Mutational analysis of a minibinder against CcmA

The target was CcmA, an integral membrane protein involved in cell shape determination, from Dethiobacter alkaliphilus.

Target sequence, possibly a single domain: MKRKKVIKEDKILTVIGKETMIAGTLKGNSPVRIDGGVEGEVHIDSDIIIGEGAVIQANVKGHNIQVAGRVVGNIEASGKLEMLTTGVVEGDVSVHTLHVADGAMLTGNCSMQRAPERKEVQKKANT

Starting binder sequence: SPPVLKSSGDNLNMRARGPMELTREGDELVIRFDRDKPASITLRDDDGETFTFSSEDPDVVRVRLQ

In silico complex, binder last:
Amino acid sequence: MKRKKVIKEDKILTVIGKETMIAGTLKGNSPVRIDGGVEGEVHIDSDIIIGEGAVIQANVKGHNIQVAGRVVGNIEASGKLEMLTTGVVEGDVSVHTLHVADGAMLTGNCSMQRAPERKEVQKKANT
Amino acid sequence: SPPVLKSSGDNLNMRARGPMELTREGDELVIRFDRDKPASITLRDDDGETFTFSSEDPDVVRVRLQ
């Protein structure tokens, strides 16, 4: 049977703690958990977890993005944006799939992207 | 027939309170609500007209983007 594993905590290489404020650009290629504040830009070529209590005033770009905190700014998720119960997003959002949990709120302009092209495309003629 | 919004889907003004899931399928926006949980979404199209859907609608709402 297929079993889908969520990104595990031991794959997270960077954690921005609750008492940390970043003013500037957070850039990386590995999964990040942010529990503190960011003012500026977040550009992670991987998954992003924005924890409860986090306050992000930034443009956020990532693959799968999970939001339990507050984001004011633009979000671009190349995969899924998942808003957890405490999540609040205000701004422009670009996603293919958007999950809004019970209690979560989204306000802003949304670009609902068409399904992304599959990684392996085989051109095969069958009769 | 599905409601029709005057929108390319690239700039939908949206106000959403979950639980729900939104996915784009071609020229349609598919909205899935959870049964028995209050949820709502308001969309504004390119002409400024507003459309409200809620968990009191069918569990799956399809909206055509035109």

All structures and changes in binding were computed, and none was checked by experiment.

(1) The starting binder served as the first template. Ala16, in its second strand, formed a backbone hydrogen bond with target Leu106 and was mutated to phenylalanine. Introducing Ala16Phe raised the predicted affinity for the target. The ring lay against target Val100 and Leu106, while binder Met14 gained contact with target Met112 and binder Thr23 a hydrogen bond to target Thr97. Covering hydrophobic surface that alanine could not reach probably outweighed the loss of backbone hydrogen bonds at binder positions 14, 16 and 18. This variant became the template.

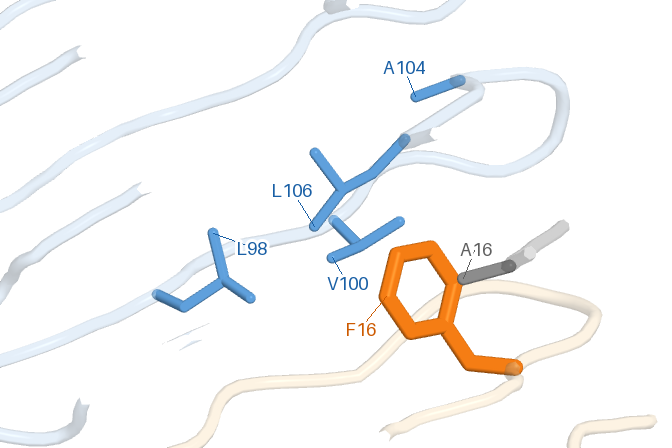
Ala16Phe near target Leu98, Val100, Ala104 and Leu106, with the old side chain in gray, the new one in orange and target residues in blue. Throughout, dashed lines are the polar contacts of just the one model drawn; the text follows the consensus of the predictions, so the two can differ.

(2) Glu21Leu altered a residue in the binder's third strand that formed a salt bridge with target Lys80, hydrogen-bonded to target His99 and rested against target Thr97. In the model, this mutation appeared to impair binding severely. The variant could not be placed reliably on the target. Leucine offers neither a charge nor a side-chain hydrogen bond, so it was probably a poor match for this polar site. The template was retained.

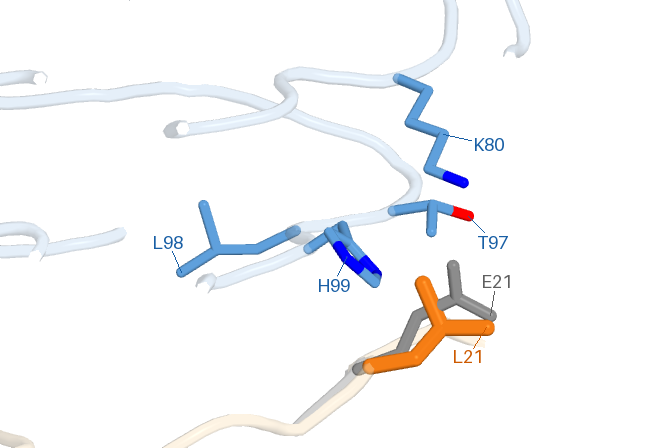
Glu21Leu, overlaid on the template's pose, with target Lys80, Thr97, Leu98 and His99.

(3) Gly9Glu, Asp27Phe and Gln66Arg were combined. In the binder's loops, Gly9 had made a backbone hydrogen bond with target Met112 and Asp27 a salt bridge with target Arg114; Gln66, in the last strand, had no consistent contact. Modelled in complex with the target, the variant was seemingly a weaker binder. Glu9 only grazed target Ser111, Phe27 only grazed target Arg114, and Arg66 remained uninvolved. The hydrogen bond from the backbone of binder Gly26 to target Arg114 also disappeared. Lost polar interactions in either loop could have been responsible, and the mutations were discarded.

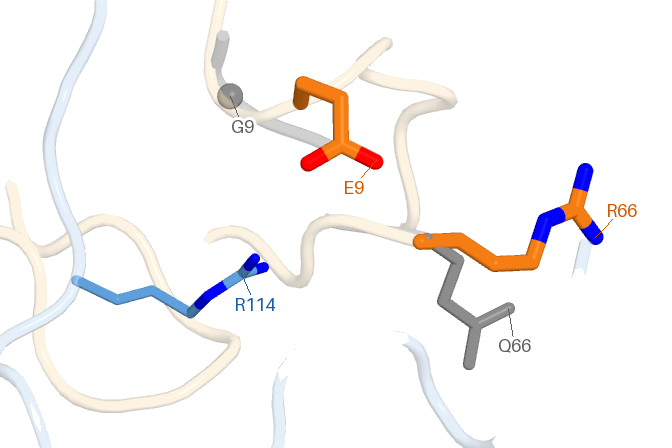
Gly9Glu and Gln66Arg, with the template overlaid on the variant's pose and target Arg114 shown.

(4) Pro2Ile, Asp10Gly and Lys37Arg all fell in binder loops. Only Asp10 had a stable contact, a hydrogen bond from its backbone to target Ser111. The combination was predicted to be favorable for binding. Gly10 took over from Gly9 as the backbone partner of target Met112, binder Asn11 hydrogen-bonded to target Ser111, and binder Leu22 gained contact with target Leu98. Arg37 lightly brushed target Asp102, and Ile2 made no lasting contact. Glycine's flexibility may have helped the loop settle, although no mutation could be credited individually. All three were carried into the new template.

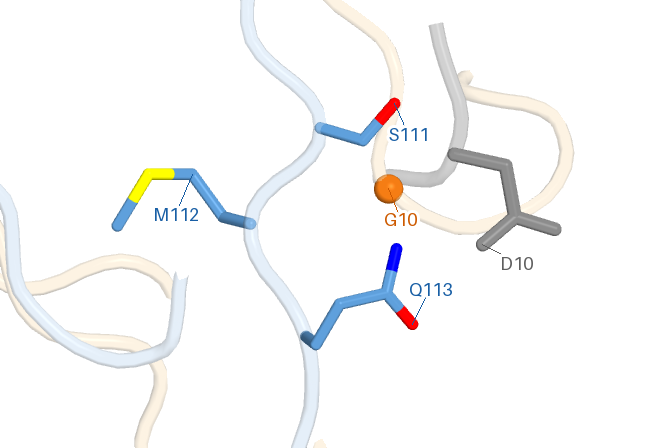
Asp10Gly with target Ser111, Met112 and Gln113.

(5) Leu12His changed a binder loop residue whose backbone was hydrogen-bonded to that of target Cys110. As far as predicted binding went, the mutation was strongly detrimental. His12 kept the backbone bond, but neighboring Met14 lost contact with target Met112. The contacts explained little of so large an effect, though a polar ring may have fitted poorly beside this hydrophobic part of the interface. The template stayed unchanged.

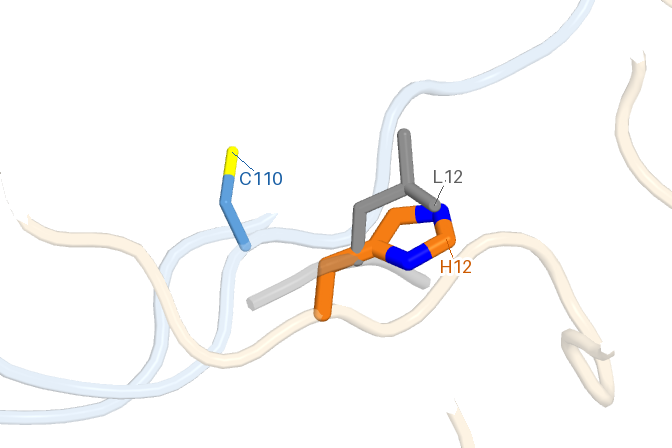
Leu12His with target Cys110.

(6) Asp27Phe was next tested alone, replacing the binder loop aspartate that paired with target Arg114. Introducing it lowered the predicted affinity. Phe27 made only marginal contact with the arginine, and binder Thr23 lost its hydrogen bond to target Thr97. The ring evidently could not substitute for the salt bridge, which may also have accounted for part of the decline in variant 3. The template kept Asp27.

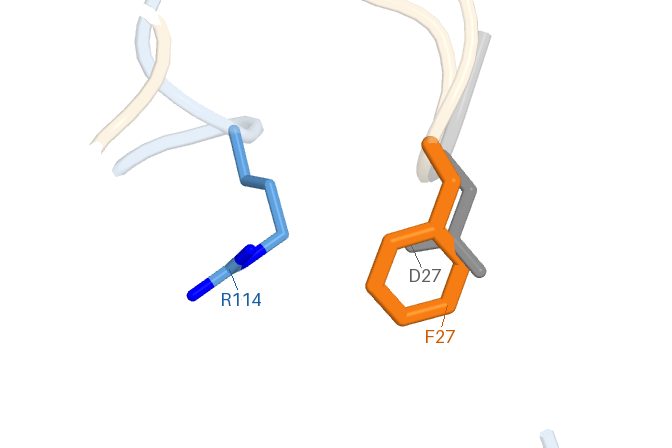
Asp27Phe with target Arg114.

(7) Asn11Ser was paired with Arg24Gln. Binder Asn11 had hydrogen-bonded to target Ser111. Arg24, in the binder's third strand, had hydrogen-bonded to target His96 and the backbone of target Met112, and had lain along target Met112, Gln113 and Arg114 despite sharing the charge of the last. The modelled pair appeared to weaken binding greatly, and no dependable arrangement of the complex emerged. The reach of Arg24 may have mattered more than relief of charge repulsion, but a contribution from Asn11Ser could not be excluded. Neither mutation was kept.

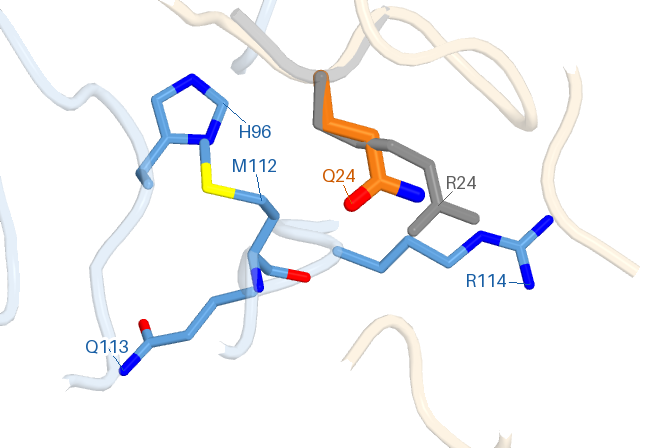
Arg24Gln with target His96, Met112, Gln113 and Arg114.

(8) Leu12Asp and Phe16Leu changed the binder's backbone partner for target Cys110 and the ring that covered target Val100 and Leu106. In the modelled complex, this variant was seemingly a much weaker binder. Both new residues kept those contacts, and binder Met14 regained a backbone bond with target Gly108. However, binder Gly10 and Met14 both lost their hold on target Met112, and binder Asn13 lost a hydrogen bond to target Asn109. A polar residue at position 12 may again have been unsuitable, or leucine may have covered the hydrophobic patch less fully. The template was retained.

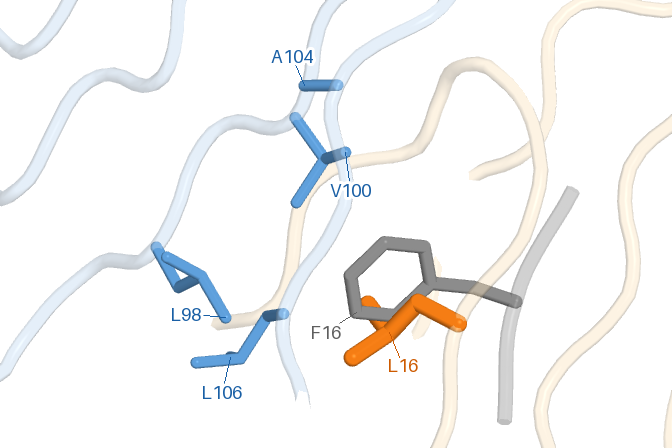
Phe16Leu with target Leu98, Val100, Ala104 and Leu106.

(9) Met20Glu altered a residue in the binder's third strand that paired through its backbone with target Val100. The mutation was computed to be highly unfavorable for binding. The backbone bond survived, but binder Leu22 lost contact with target Leu98. A carboxylate beside the target's nonpolar side chains would probably shed water without finding a compensating charge. Met20 remained in the template.

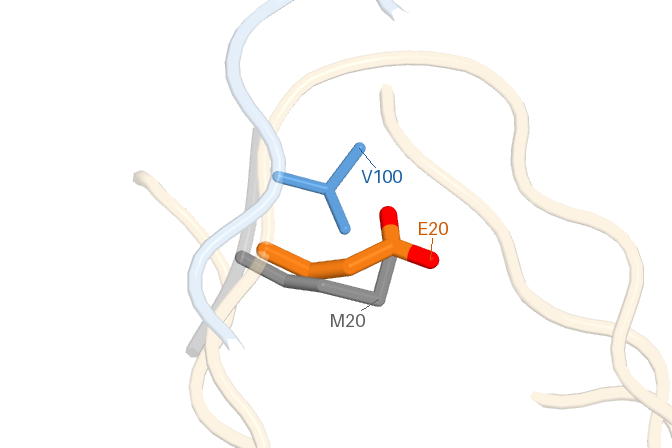
Met20Glu with target Val100.

(10) Phe16Tyr added a hydroxyl to the binder ring lying on target Val100 and Leu106, while Glu21Ala shortened the side chain that engaged target Lys80, Thr97 and His99. For modelled binding, the pair was markedly detrimental. Tyr16 kept the hydrophobic contacts and added hydrogen bonds to the backbone of target Ala104 and Leu106, whereas Ala21 merely touched target His99. Binder Met14 and Leu22 also lost contact with target Met112 and Leu98, respectively. Given variant 2, removal of the glutamate was the likelier cause, leaving the effect of tyrosine itself unresolved. Neither change was adopted.

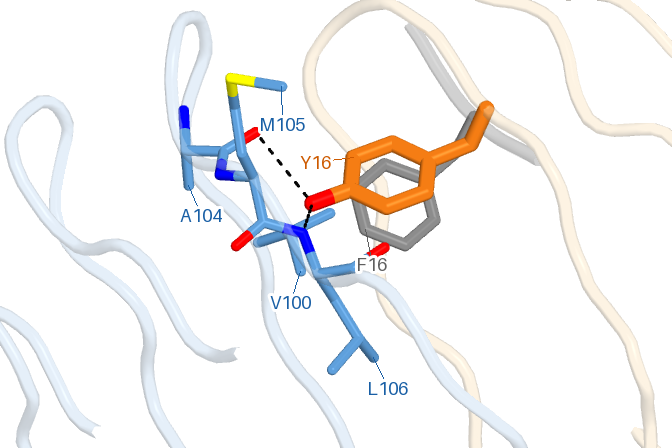
Phe16Tyr with target Val100, Ala104, Met105 and Leu106.

(11) Asn11Pro and Phe16Val replaced the binder's hydrogen-bonding partner for target Ser111 and its ring over target Val100 and Leu106. Introducing both sharply lowered the predicted affinity. Pro11 lay against target Asn109, Cys110 and Ser111 without the hydrogen bond. Val16 touched target Val100 but traded side-chain contact with target Leu106 for a backbone bond. Binder Gly10 and Met14 disengaged from target Met112, and binder Glu21 lost its hydrogen bond to target His99. A stiffer loop, a smaller hydrophobic side chain or both may have been responsible. The template did not change.

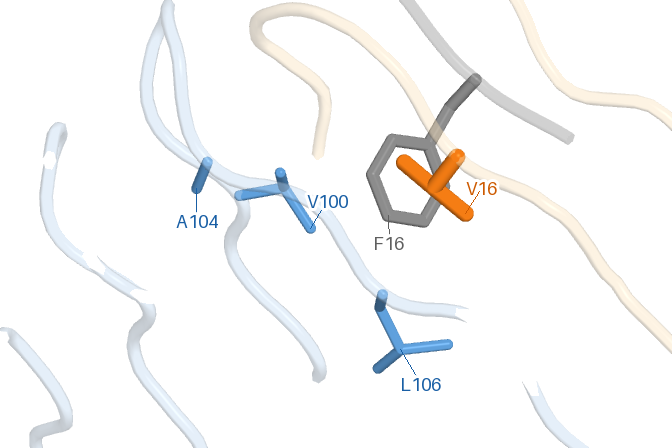
Phe16Val with target Val100, Ala104 and Leu106.

(12) Phe16Lys was the sole mutation in the next variant, again replacing the binder ring that rested on target Val100 and Leu106. It appeared to impair modelled binding severely. Lys16 still reached both residues, and the backbone of binder Gly9 gained a hydrogen bond to target Ser111. Contact alone therefore seemed insufficient: a flexible, charged chain probably suited this nonpolar patch far less well than an aromatic ring. Phe16 was retained.

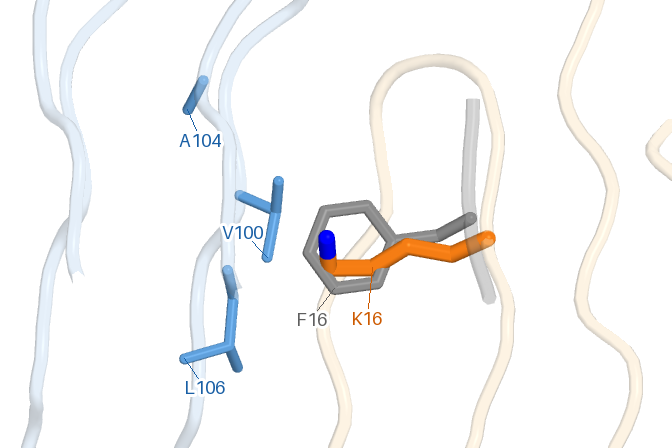
Phe16Lys with target Val100, Ala104 and Leu106.

(13) Glu21Trp, Leu22Tyr and Asp27Lys were introduced together. Binder Glu21 and Asp27 had formed salt bridges with target Lys80 and Arg114, respectively, while Leu22, in the third strand, had paired with the backbone of target Leu98 and touched both Leu98 and Met112. The variant was seemingly a far weaker binder in the model, which left its position on the target uncertain. Removing both acids, adding a positive charge near target Arg114 and crowding the strand with large rings were all plausible causes. The variant was set aside.

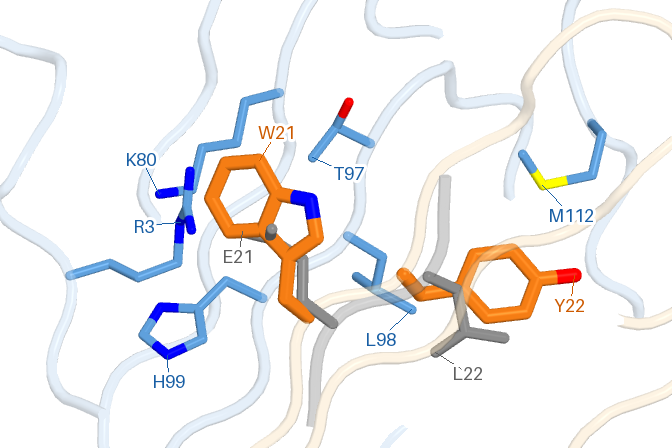
Glu21Trp and Leu22Tyr with target Arg3, Lys80, Thr97, Leu98, His99 and Met112.

(14) Arg15Ser, Phe16Ile and Glu21Thr spanned the binder's second and third strands. Arg15 had no persistent contact, Phe16 covered target Val100 and Leu106, and Glu21 engaged target Lys80, Thr97 and His99. The set was predicted to be very unfavorable for binding. Ser15 skimmed target Leu106 and Thr107, and Ile16 kept the hydrophobic contacts while adding a backbone bond with target Leu106. Thr21 preserved the hydrogen bond to target His99 but not the salt bridge. This was consistent with a need for negative charge at position 21, although the other mutations may have contributed. The template was retained.

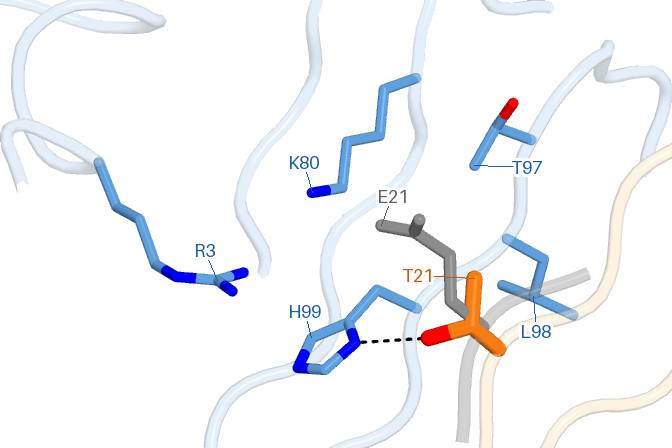
Glu21Thr with target Arg3, Lys80, Thr97, Leu98 and His99.

(15) Gly10Met and Met20Leu changed binder residues that formed backbone hydrogen bonds with target Met112 and Val100, respectively. As far as computed binding went, the combination was strongly detrimental. Both bonds persisted and Leu20 gained side-chain contact with target Val100, while binder Met14 lost contact with target Met112. These modest changes did not clearly explain the decline or show which mutation caused it. Both were discarded.

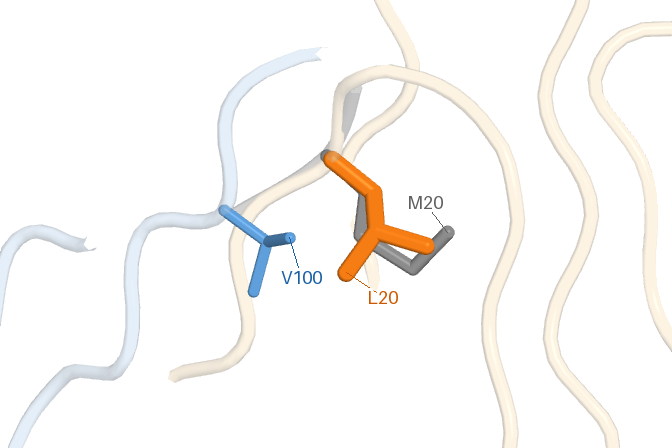
Met20Leu with target Val100.

(16) Glu21Leu was combined with Arg24Tyr. Binder Glu21 had engaged target Lys80, Thr97 and His99, and binder Arg24 had linked target His96 with the segment from Met112 to Arg114. Introducing the pair greatly lowered the predicted affinity, and no credible binding arrangement was obtained. Glu21Leu alone had behaved similarly on an earlier template, so the result showed only that tyrosine at position 24 did not rescue it. The template was unchanged.

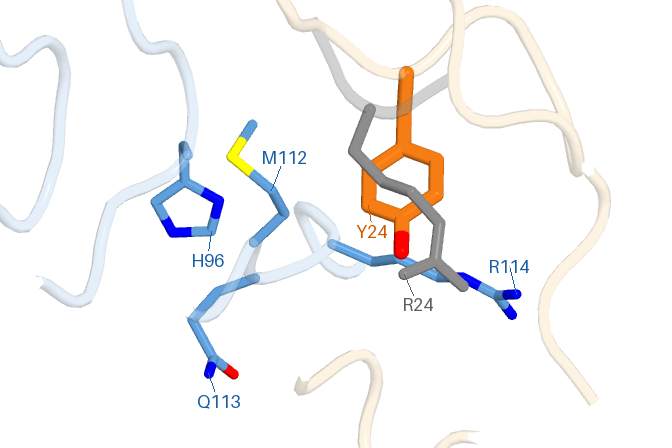
Arg24Tyr with target His96, Met112, Gln113 and Arg114.

(17) Gly10Glu and Leu12Met altered binder loop residues whose backbones paired with target Met112 and Cys110, respectively. The modelled pair appeared to enhance binding. Glu10 hydrogen-bonded to target Ser111 and Gln113, binder Gly9 resumed the backbone bond with target Met112, and Met12 kept the bond with target Cys110. Binder Asn11 now bonded to target Ser111 through its backbone, and binder Phe16 extended its contact to target Leu98. Binder Asn13 lost its hydrogen bond to target Asn109, and binder Leu22 its side-chain contact with target Leu98. Glutamate probably reached polar partners unavailable to glycine while methionine kept position 12 nonpolar, but their contributions were not separated. This variant became the template.

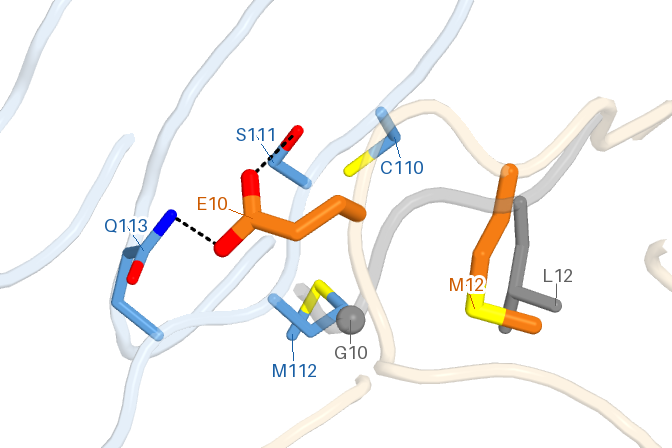
Gly10Glu and Leu12Met with target Cys110, Ser111, Met112 and Gln113.

(18) Gly18Ala, Pro19Lys and Glu21Val affected the binder's third strand and the loop preceding it. Gly18 had lightly contacted target Val100 and Asp102, and Pro19 had rested on target Ala101 and Asp102. In this template, Glu21 formed salt bridges with both Arg3 and Lys80 of the target, alongside its contacts with Thr97 and His99. The modelled variant was seemingly a much weaker binder and could not be positioned with confidence. Loss of the glutamate was again a likely cause, and replacing glycine and proline may also have reshaped the loop. The template was retained.

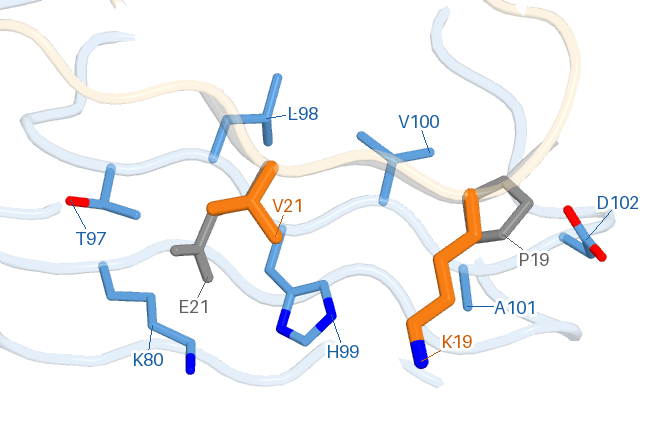
Glu21Val and Pro19Lys with target Lys80, Thr97, Leu98, His99, Val100, Ala101 and Asp102.

The best design overall was variant 17, which differed from the start by Pro2Ile, Asp10Glu, Leu12Met, Ala16Phe and Lys37Arg. It was predicted to bind far better than the starting binder, and its interface was modelled with confidence.

Final binder sequence: SIPVLKSSGENMNMRFRGPMELTREGDELVIRFDRDRPASITLRDDDGETFTFSSEDPDVVRVRLQ

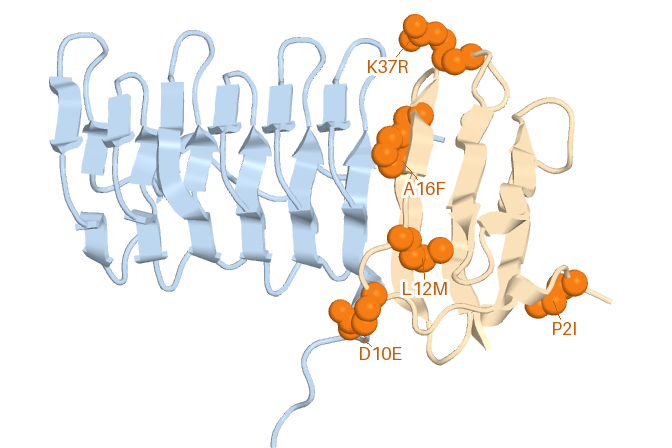
The final complex, with the target in pale blue, the binder in pale orange and the side chains that differ from the start as orange spheres.

Overall, the predictions favored a binder that paired its backbone with the target along both His96 to Val100 and Cys110 to Met112, and covered the adjoining hydrophobic surface. That called for phenylalanine at binder position 16, over target Leu98, Val100 and Leu106, supported by Met14 against target Cys110 and Met112. Nonpolar residues were favored at binder positions 12 (leucine or methionine) and 20 (methionine).

Around this core, the predictions favored acids facing the target's basic residues: binder Glu21 against target Arg3 and Lys80, and binder Asp27 against target Arg114. Every variant lacking Glu21 fared far worse. The best design also used Glu10 to reach target Ser111 and Gln113, Arg24 to span target His96 and Met112 to Arg114, and Arg37 to form a salt bridge with target Asp102, although none of these positions was mutated alone. The clearest changes to avoid were removal of the acid at binder position 21 or 27, a charge at position 16 or 20, and histidine at position 12.